Mutating a minibinder against a Rhizobium Rap1a domain protein

The target is the Rap1a immunity protein domain-containing protein from Rhizobium mongolense.

Target sequence: MQISLLIATMFVATVSSKLPEGFSMGGTLYVDCLSSREFVRGYVTGWLEKWGRDEYLARRNLETPPFRAERMVDGAYFGQSVGMNFCLPANVSAKEIADDLCRFLKANPAAHDAAGDDLMMVWMKGRFECNGR

Starting binder sequence: QEKLSPEEIFYNFIGAVISLLIILLQDLADKIRYELFTGGSSGLKKIEKDFKKELKKGLKKIYDSFYEEYKKLQ

Co-folded model of the target and the binder:
């Protein structure tokens, strides 16, 4: 890898990087875990309800004929954006997920700099892999 | 709609490949970010192996589907 490519990549990232700020961040969710656990449960419940509707719409779009290239690409992009590729077990409650999230945030300070909605997506995909049991 | 032209079949094949890449590349990025959150590096070989496996599987499925549609032109 050439030094000029590395410098150009770093420059583009620096100039273009405005990290999205969420209403909650991993760090503020962790503080809430310690002081207001019920807020974290509400946050997780809200995220899961939005996820459930978006996942349904993405799946319907990808699985409904006729299959056209543009619609397939749009559906794949939307589905990945909303987390279509993790598998929530039927008997896991929002309370259990929130308690798991709080344990994860305690153990992993690197997650505290992530926006809360992005953190939820990345963490849920890692926690609930579709091939894992 | 009753019968796809050769151009439509090829265009749909390209769309399917792009869709597969979007799905797998985003999944790869998310799994790498998870490893970064946990400070782990031992999972990176598994992530690479899974990506290659799913890519090969998906491309085979897309190619087989394309071939079946192409056969209908005869």
């Amino acid at each position: 890898m050439q030094i000029s490519l590395l410098i150009a990549t770093m420059f583009v990232a620096t100039v273009s990087s405005k990290l999205p700020e969420g209403f909650s961040m991993g760090g503020t969710l962790y503080v809430d875990c310690l002081s207001s656990r019920e807020f974290v449960r509400g946050y997780v419940t809200g995220w899961l309800e939005k996820w459930g509707r978006d996942e349904y719409l993405a799946r319907r779009n990808l699985e409904t004929p006729p299959f056209r290239a543009e619609r397939m690409v749009d559906g794949a992009y939307f589905g990945q954006s909303v987390g279509m590729n993790f598998c929530l077990p039927a008997n896991v409650s929002a309370k259990e997920i929130a308690d798991d999230l709080c344990r994860f945030l305690k153990a992993n300070p690197a997650a505290h700099d992530a926006a809360g909605d992005d953190l939820m997506m990345v963490w849920m995909k890692g926690r609930f892999e579709c091939n894992g049991r | 709609q009753e019968k796809l032209s050769p151009e439509e079949i090829f265009y749909n094949f390209i769309g399917a490949v792009i869709s597969l890449l979007i799905i797998l590349l985003q999944d790869l990025a998310d799994k790498i970010r998870y490893e970064l959150f946990t400070g782990g590096s031992s999972g990176l070989k598994k992530i690479e192996k899974d990506f290659k496996k799913e890519l090969k599987k998906g491309l085979k499925k897309i190619y087989d589907s394309f071939y079946e549609e192409y056969k209908k032109l005869q």

Nothing here is measured in a lab: the structures and the effects of the mutations are all computed predictions.

The first candidate, A16I/I23M, is predicted to bind about as tightly as the starting design. In the binder's first helix, I16 rests against target M72, which alanine only grazed, while M23 meets target A76 and Q80 as isoleucine did. Binder D27 loses its hydrogen bond to target N85, so gains and losses may cancel. Neither mutation is kept.

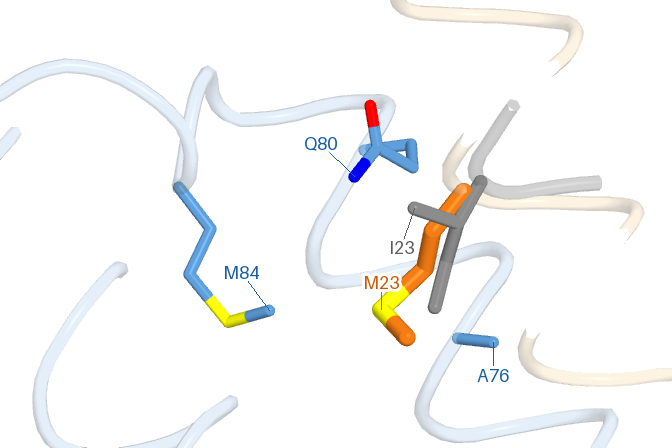
Binder I23M beside target A76, Q80 and M84, with the old side chain gray, the new one orange and target residues blue. Here and below, any dashes link polar atoms that lie close in one sampled model; the description keeps to bonds found in a majority of the models.

A29K leaves predicted binding essentially unchanged. Neither alanine nor lysine at this first-helix position makes lasting contact with the target, and the starting design stays.

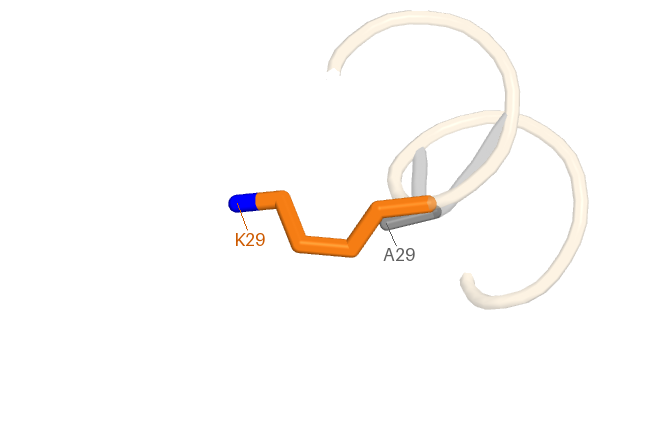
Binder A29K, with no target residue near enough to draw.

N12T/F37G is predicted to bind far more weakly and is discarded. Binder N12 only brushed the target, but F37 sat among target F104, A111, A114, L119 and V122. Glycine would leave that hydrophobic pocket empty and could loosen the helix. However, the new complex cannot be modelled reliably, and either mutation may contribute.

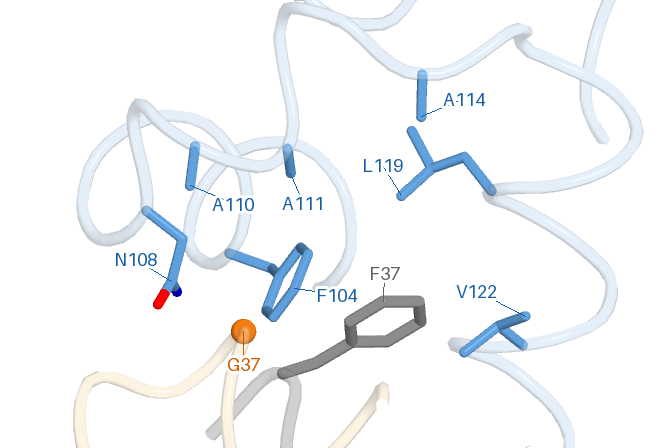
Binder F37G among target residues including F104, A111, L119 and V122.

With F37W, the binder is predicted to bind more tightly. Tryptophan keeps phenylalanine's partners and also reaches target A110, suggesting that the larger ring fills the pocket more fully. The binder shifts, gaining a salt bridge from its D27 to target K125 while its I18 and S19 lose their contacts. This becomes the best design so far.

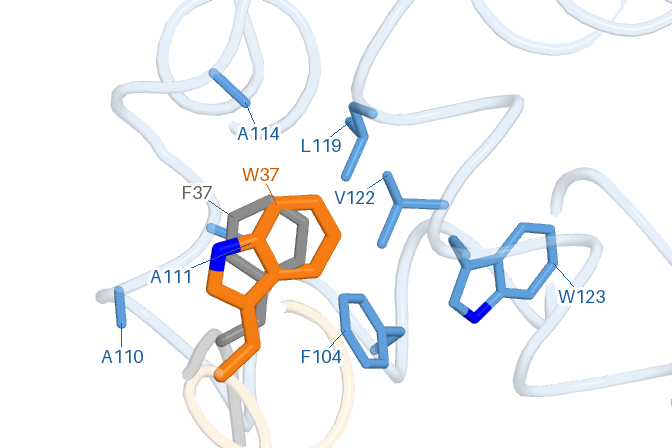
Binder F37W with target F104, A110, A111, A114, L119, V122 and W123.

Adding A29L makes little difference to predicted binding, and it is not kept. The binder moves, but leucine, like lysine before it, finds no stable partner on the target.

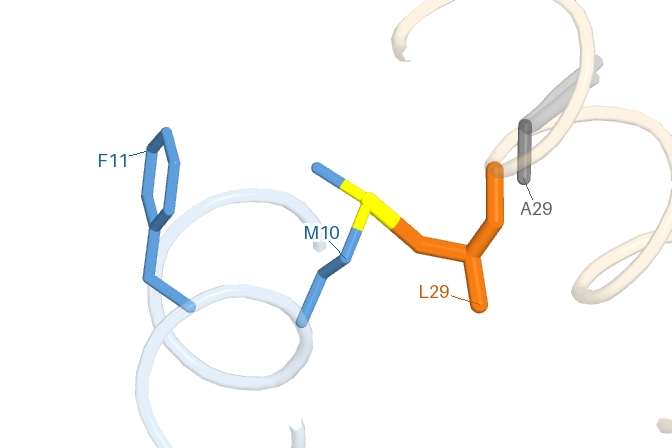
Binder A29L near target M10 and F11.

L25M/R33V is predicted to bind about as well as the best design so far. Binder M25 gains hydrophobic contacts with target I7, M10 and F11. Binder V33 still touches target V122 but cannot replace arginine's salt bridge to target D118. The effects may offset each other, and the pair is set aside.

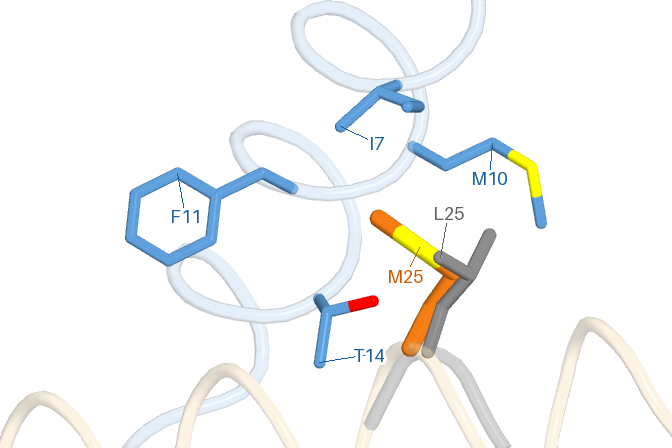
Binder L25M beside target I7, M10, F11 and T14.

The candidate R33K/W37F is predicted to bind more weakly and is dropped. Lysine preserves the salt bridge to target D118, whereas phenylalanine gives up target A110, and the bridge from binder D27 to target K125 disappears. Undoing the earlier F37W gain is the likely cause.

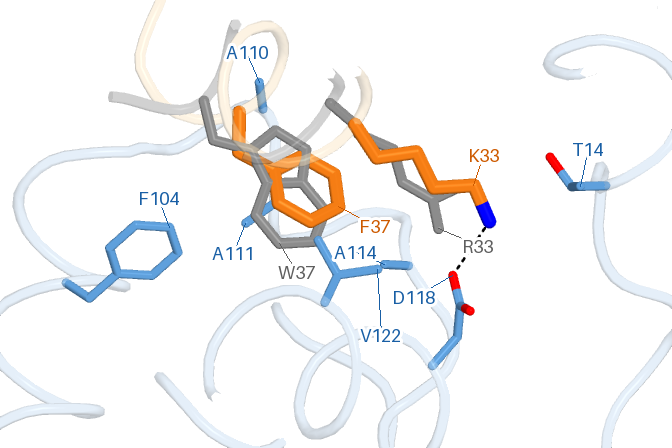
Binder R33K/W37F with target residues including F104, A110, D118 and V122.

For I47V, predicted binding stays level. This position in the binder's second helix has no persistent target contact with either side chain, and isoleucine remains.

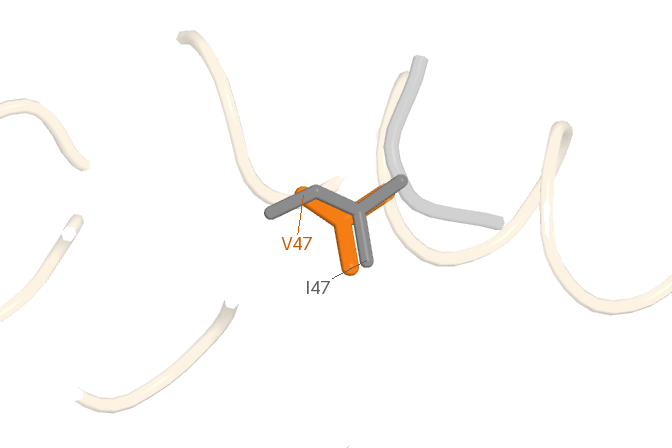
Binder I47V, with no target residue within drawing distance.

I22P/Y34I is predicted to bind far more weakly and is rejected. Binder I22 had no firm contact in the best design so far, while Y34 lay against target F104, V122, W123 and G126. Proline lacks the backbone hydrogen that a helix needs, so it may distort the first helix, and losing the aromatic ring could add to the cost. No dependable structure emerges to test either idea.

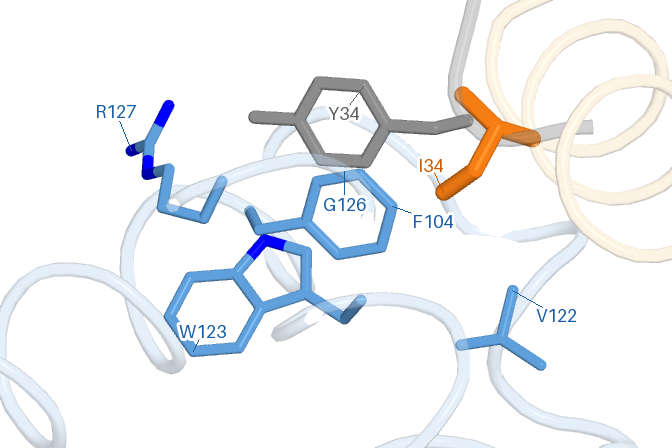
Binder Y34I near target F104, V122, W123, G126 and R127.

F13N is predicted to bind with much the same strength and is not adopted. Neither residue holds on to the target. Elsewhere, binder I18, S19 and I22 regain contacts as binder D27 loses its salt bridge.

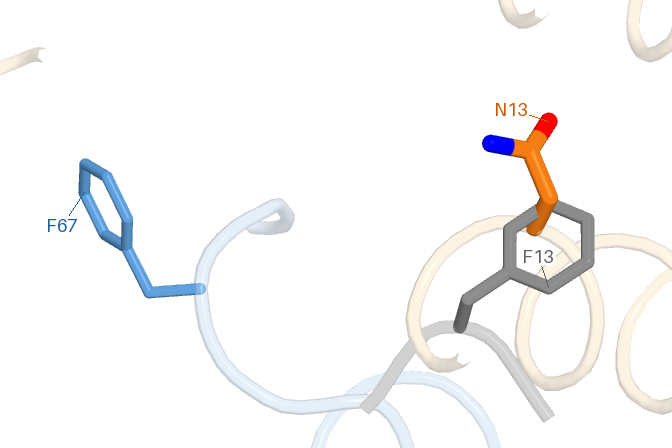
Binder F13N near target F67.

With Y11N/A29V, the design is predicted to bind more weakly, so both mutations are left behind. Binder Y11 had no regular partner, N11 merely skims target A69, and position 29 stays free of the target. The contacts do not explain this loss.

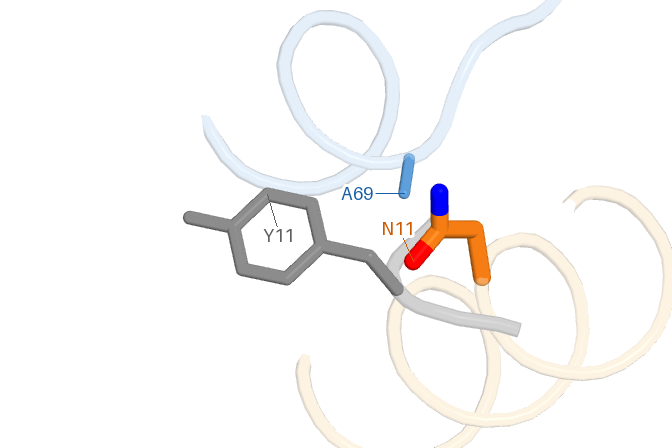
Binder Y11N beside target A69.

Y11I/Q26G is predicted to bind more tightly and becomes the best design so far. Neither old side chain held a steady contact, and the new residues touch only lightly: binder I11 at target A69, and binder G26 at target Q80 and K125. The binder shifts so that its I18 meets target V73 and its S19 hydrogen-bonds to the backbone of target M72 and V73. Smaller residues may let the helix settle better, though neither mutation is tested alone.

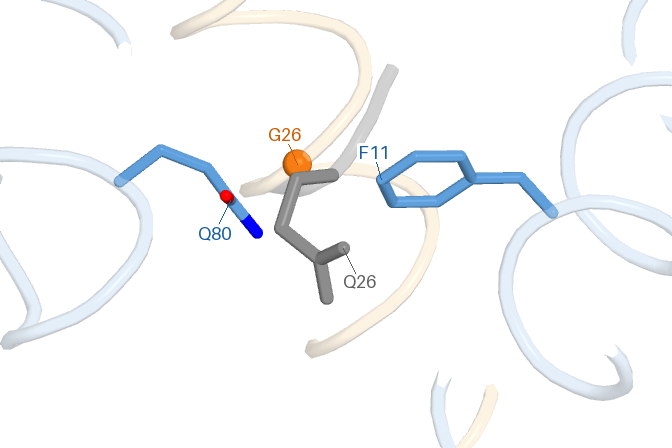
Binder Q26G near target F11 and Q80.

The candidate L24E/L28V is predicted to bind more tightly, and both mutations are carried forward. Neither leucine engaged the target consistently. Binder E24 now just reaches target N85, binder V28 stays clear, and binder D27 loses its packing against target N85. Glutamate may suit that polar neighbour better than leucine, but the contacts offer no clear explanation.

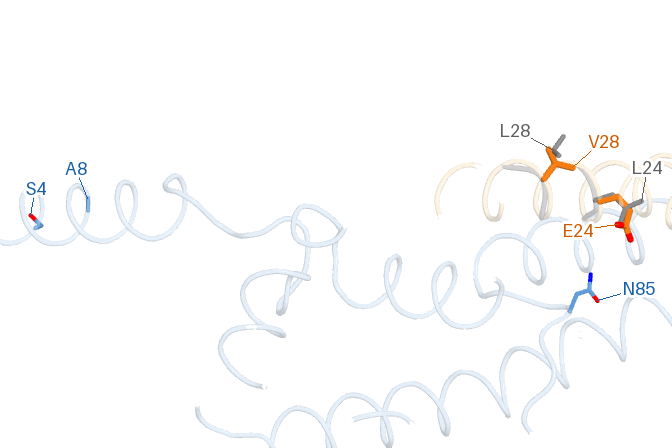
Binder L24E/L28V with target S4, A8 and N85.

L4Y/Y34K brings no real change in predicted binding and is not kept. In the binder's opening loop, Y4 trades leucine's contact with target R68 for packing and a backbone hydrogen bond at target F67. Binder K34 only grazes the patch around target F104 that tyrosine covered. Either that ring is dispensable or the new loop contact compensates.

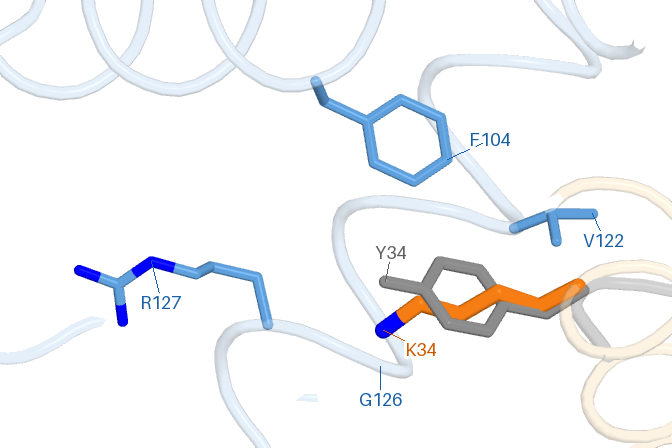
Binder Y34K near target F104, V122, G126 and R127, with the old binder laid onto the new pose.

S19A/R33K is predicted to bind about as tightly as the best design so far, which stays. Alanine loses serine's hydrogen bonds but still sits against target M72, and lysine retains arginine's contacts with target D118 and V122. Those hydrogen bonds seem replaceable, perhaps by new packing such as binder I23 against target M84.

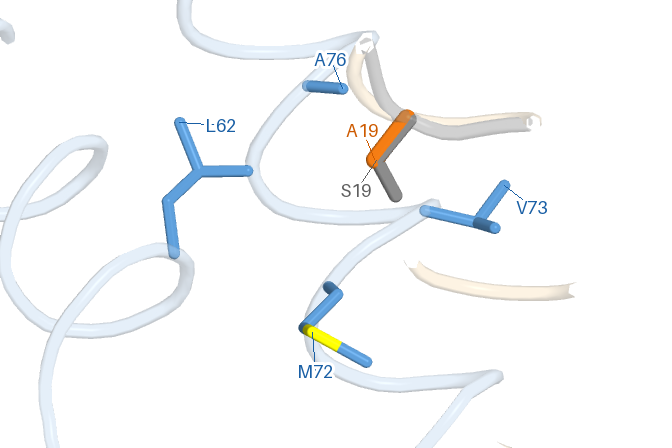
Binder S19A near target L62, M72, V73 and A76, with the old binder overlaid on the new pose.

After W37M, predicted binding is about the same, and tryptophan is retained. Methionine loses target A110 and A114 but keeps target F104, A111, L119 and V122. A flexible hydrophobic chain apparently serves this pocket too, so reaching target A110 is unlikely to be a requirement.

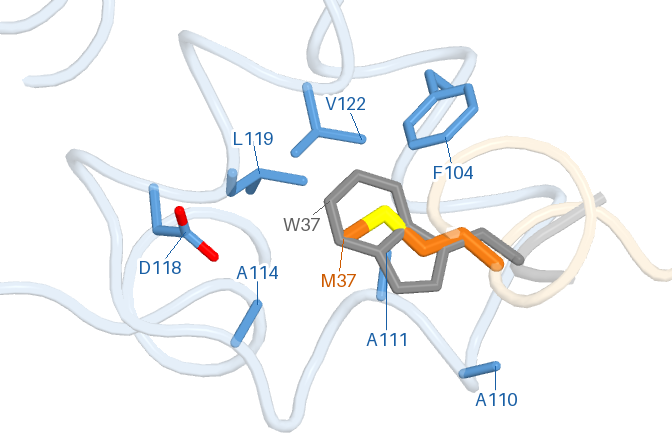
Binder W37M among target residues including F104, A110, A114, L119 and V122.

N12M/I22L is predicted to bind more weakly and is discarded. Binder N12 hydrogen-bonded to the backbone of target F67 and A69 and leaned on target R68, whereas methionine only packs against target F67. Binder L22 keeps isoleucine's contacts with target A76 and Y77. The lost hydrogen bonds are the likelier cause, although the mutations are not separated.

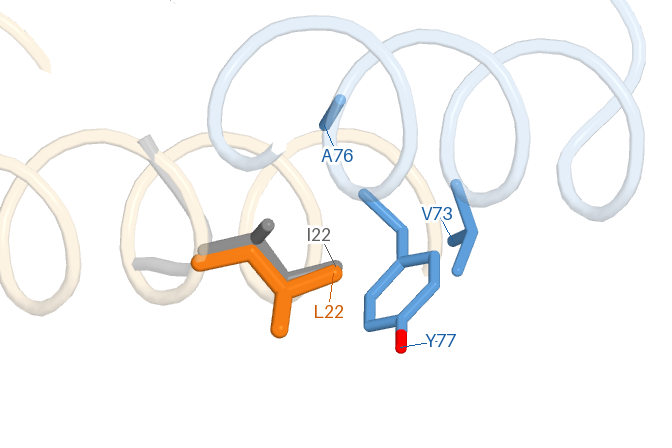
Binder I22L near target V73, A76 and Y77, with the old binder superimposed on the new pose.

The best design overall carries Y11I/L24E/Q26G/L28V/F37W. It is predicted to bind far more tightly than the start, and its interface is modelled with confidence.

Final binder sequence: QEKLSPEEIFINFIGAVISLLIIELGDVADKIRYELWTGGSSGLKKIEKDFKKELKKGLKKIYDSFYEEYKKLQ

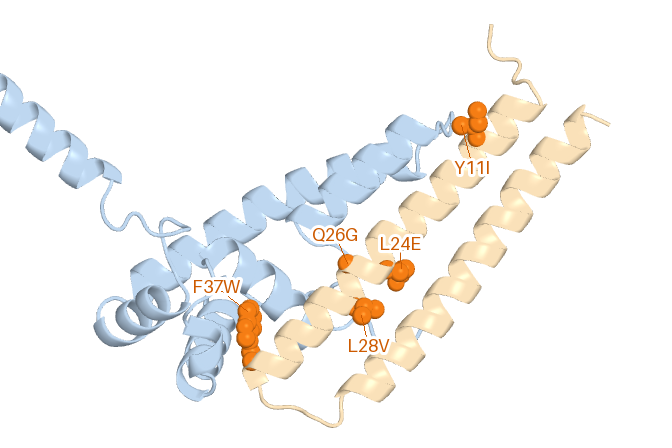
The whole final complex, with the target pale blue, the binder pale orange and side chains that differ from the start as orange spheres.

The predictions favor a long binder helix that links two hydrophobic areas of the target. At one end, binder position 37 fills the pocket around target F104, A111, L119 and V122. Tryptophan does better there than phenylalanine, and methionine matches tryptophan in the final design. Binder Y34 and T38 cover target F104 alongside it. Toward the other end, binder A16, I18, I22 and I23 present nonpolar side chains to target M72, V73, A76 and Y77.

Polar contacts complete the modelled interface. Acidic binder D27 and D30 pair with target K125, and binder K46 with target E129, though none of these is varied. Asparagine appears preferred at binder position 12, where it bonds to the target backbone, while binder S19 and R33 tolerate replacement in the pairs tried. The predictions also favor binder I11 with G26, and E24 with V28, despite little direct contact.

They argue against glycine at binder position 37, proline within the first helix, replacing binder N12, and Y11N/A29V, with the caution that each of these warnings comes from paired mutations.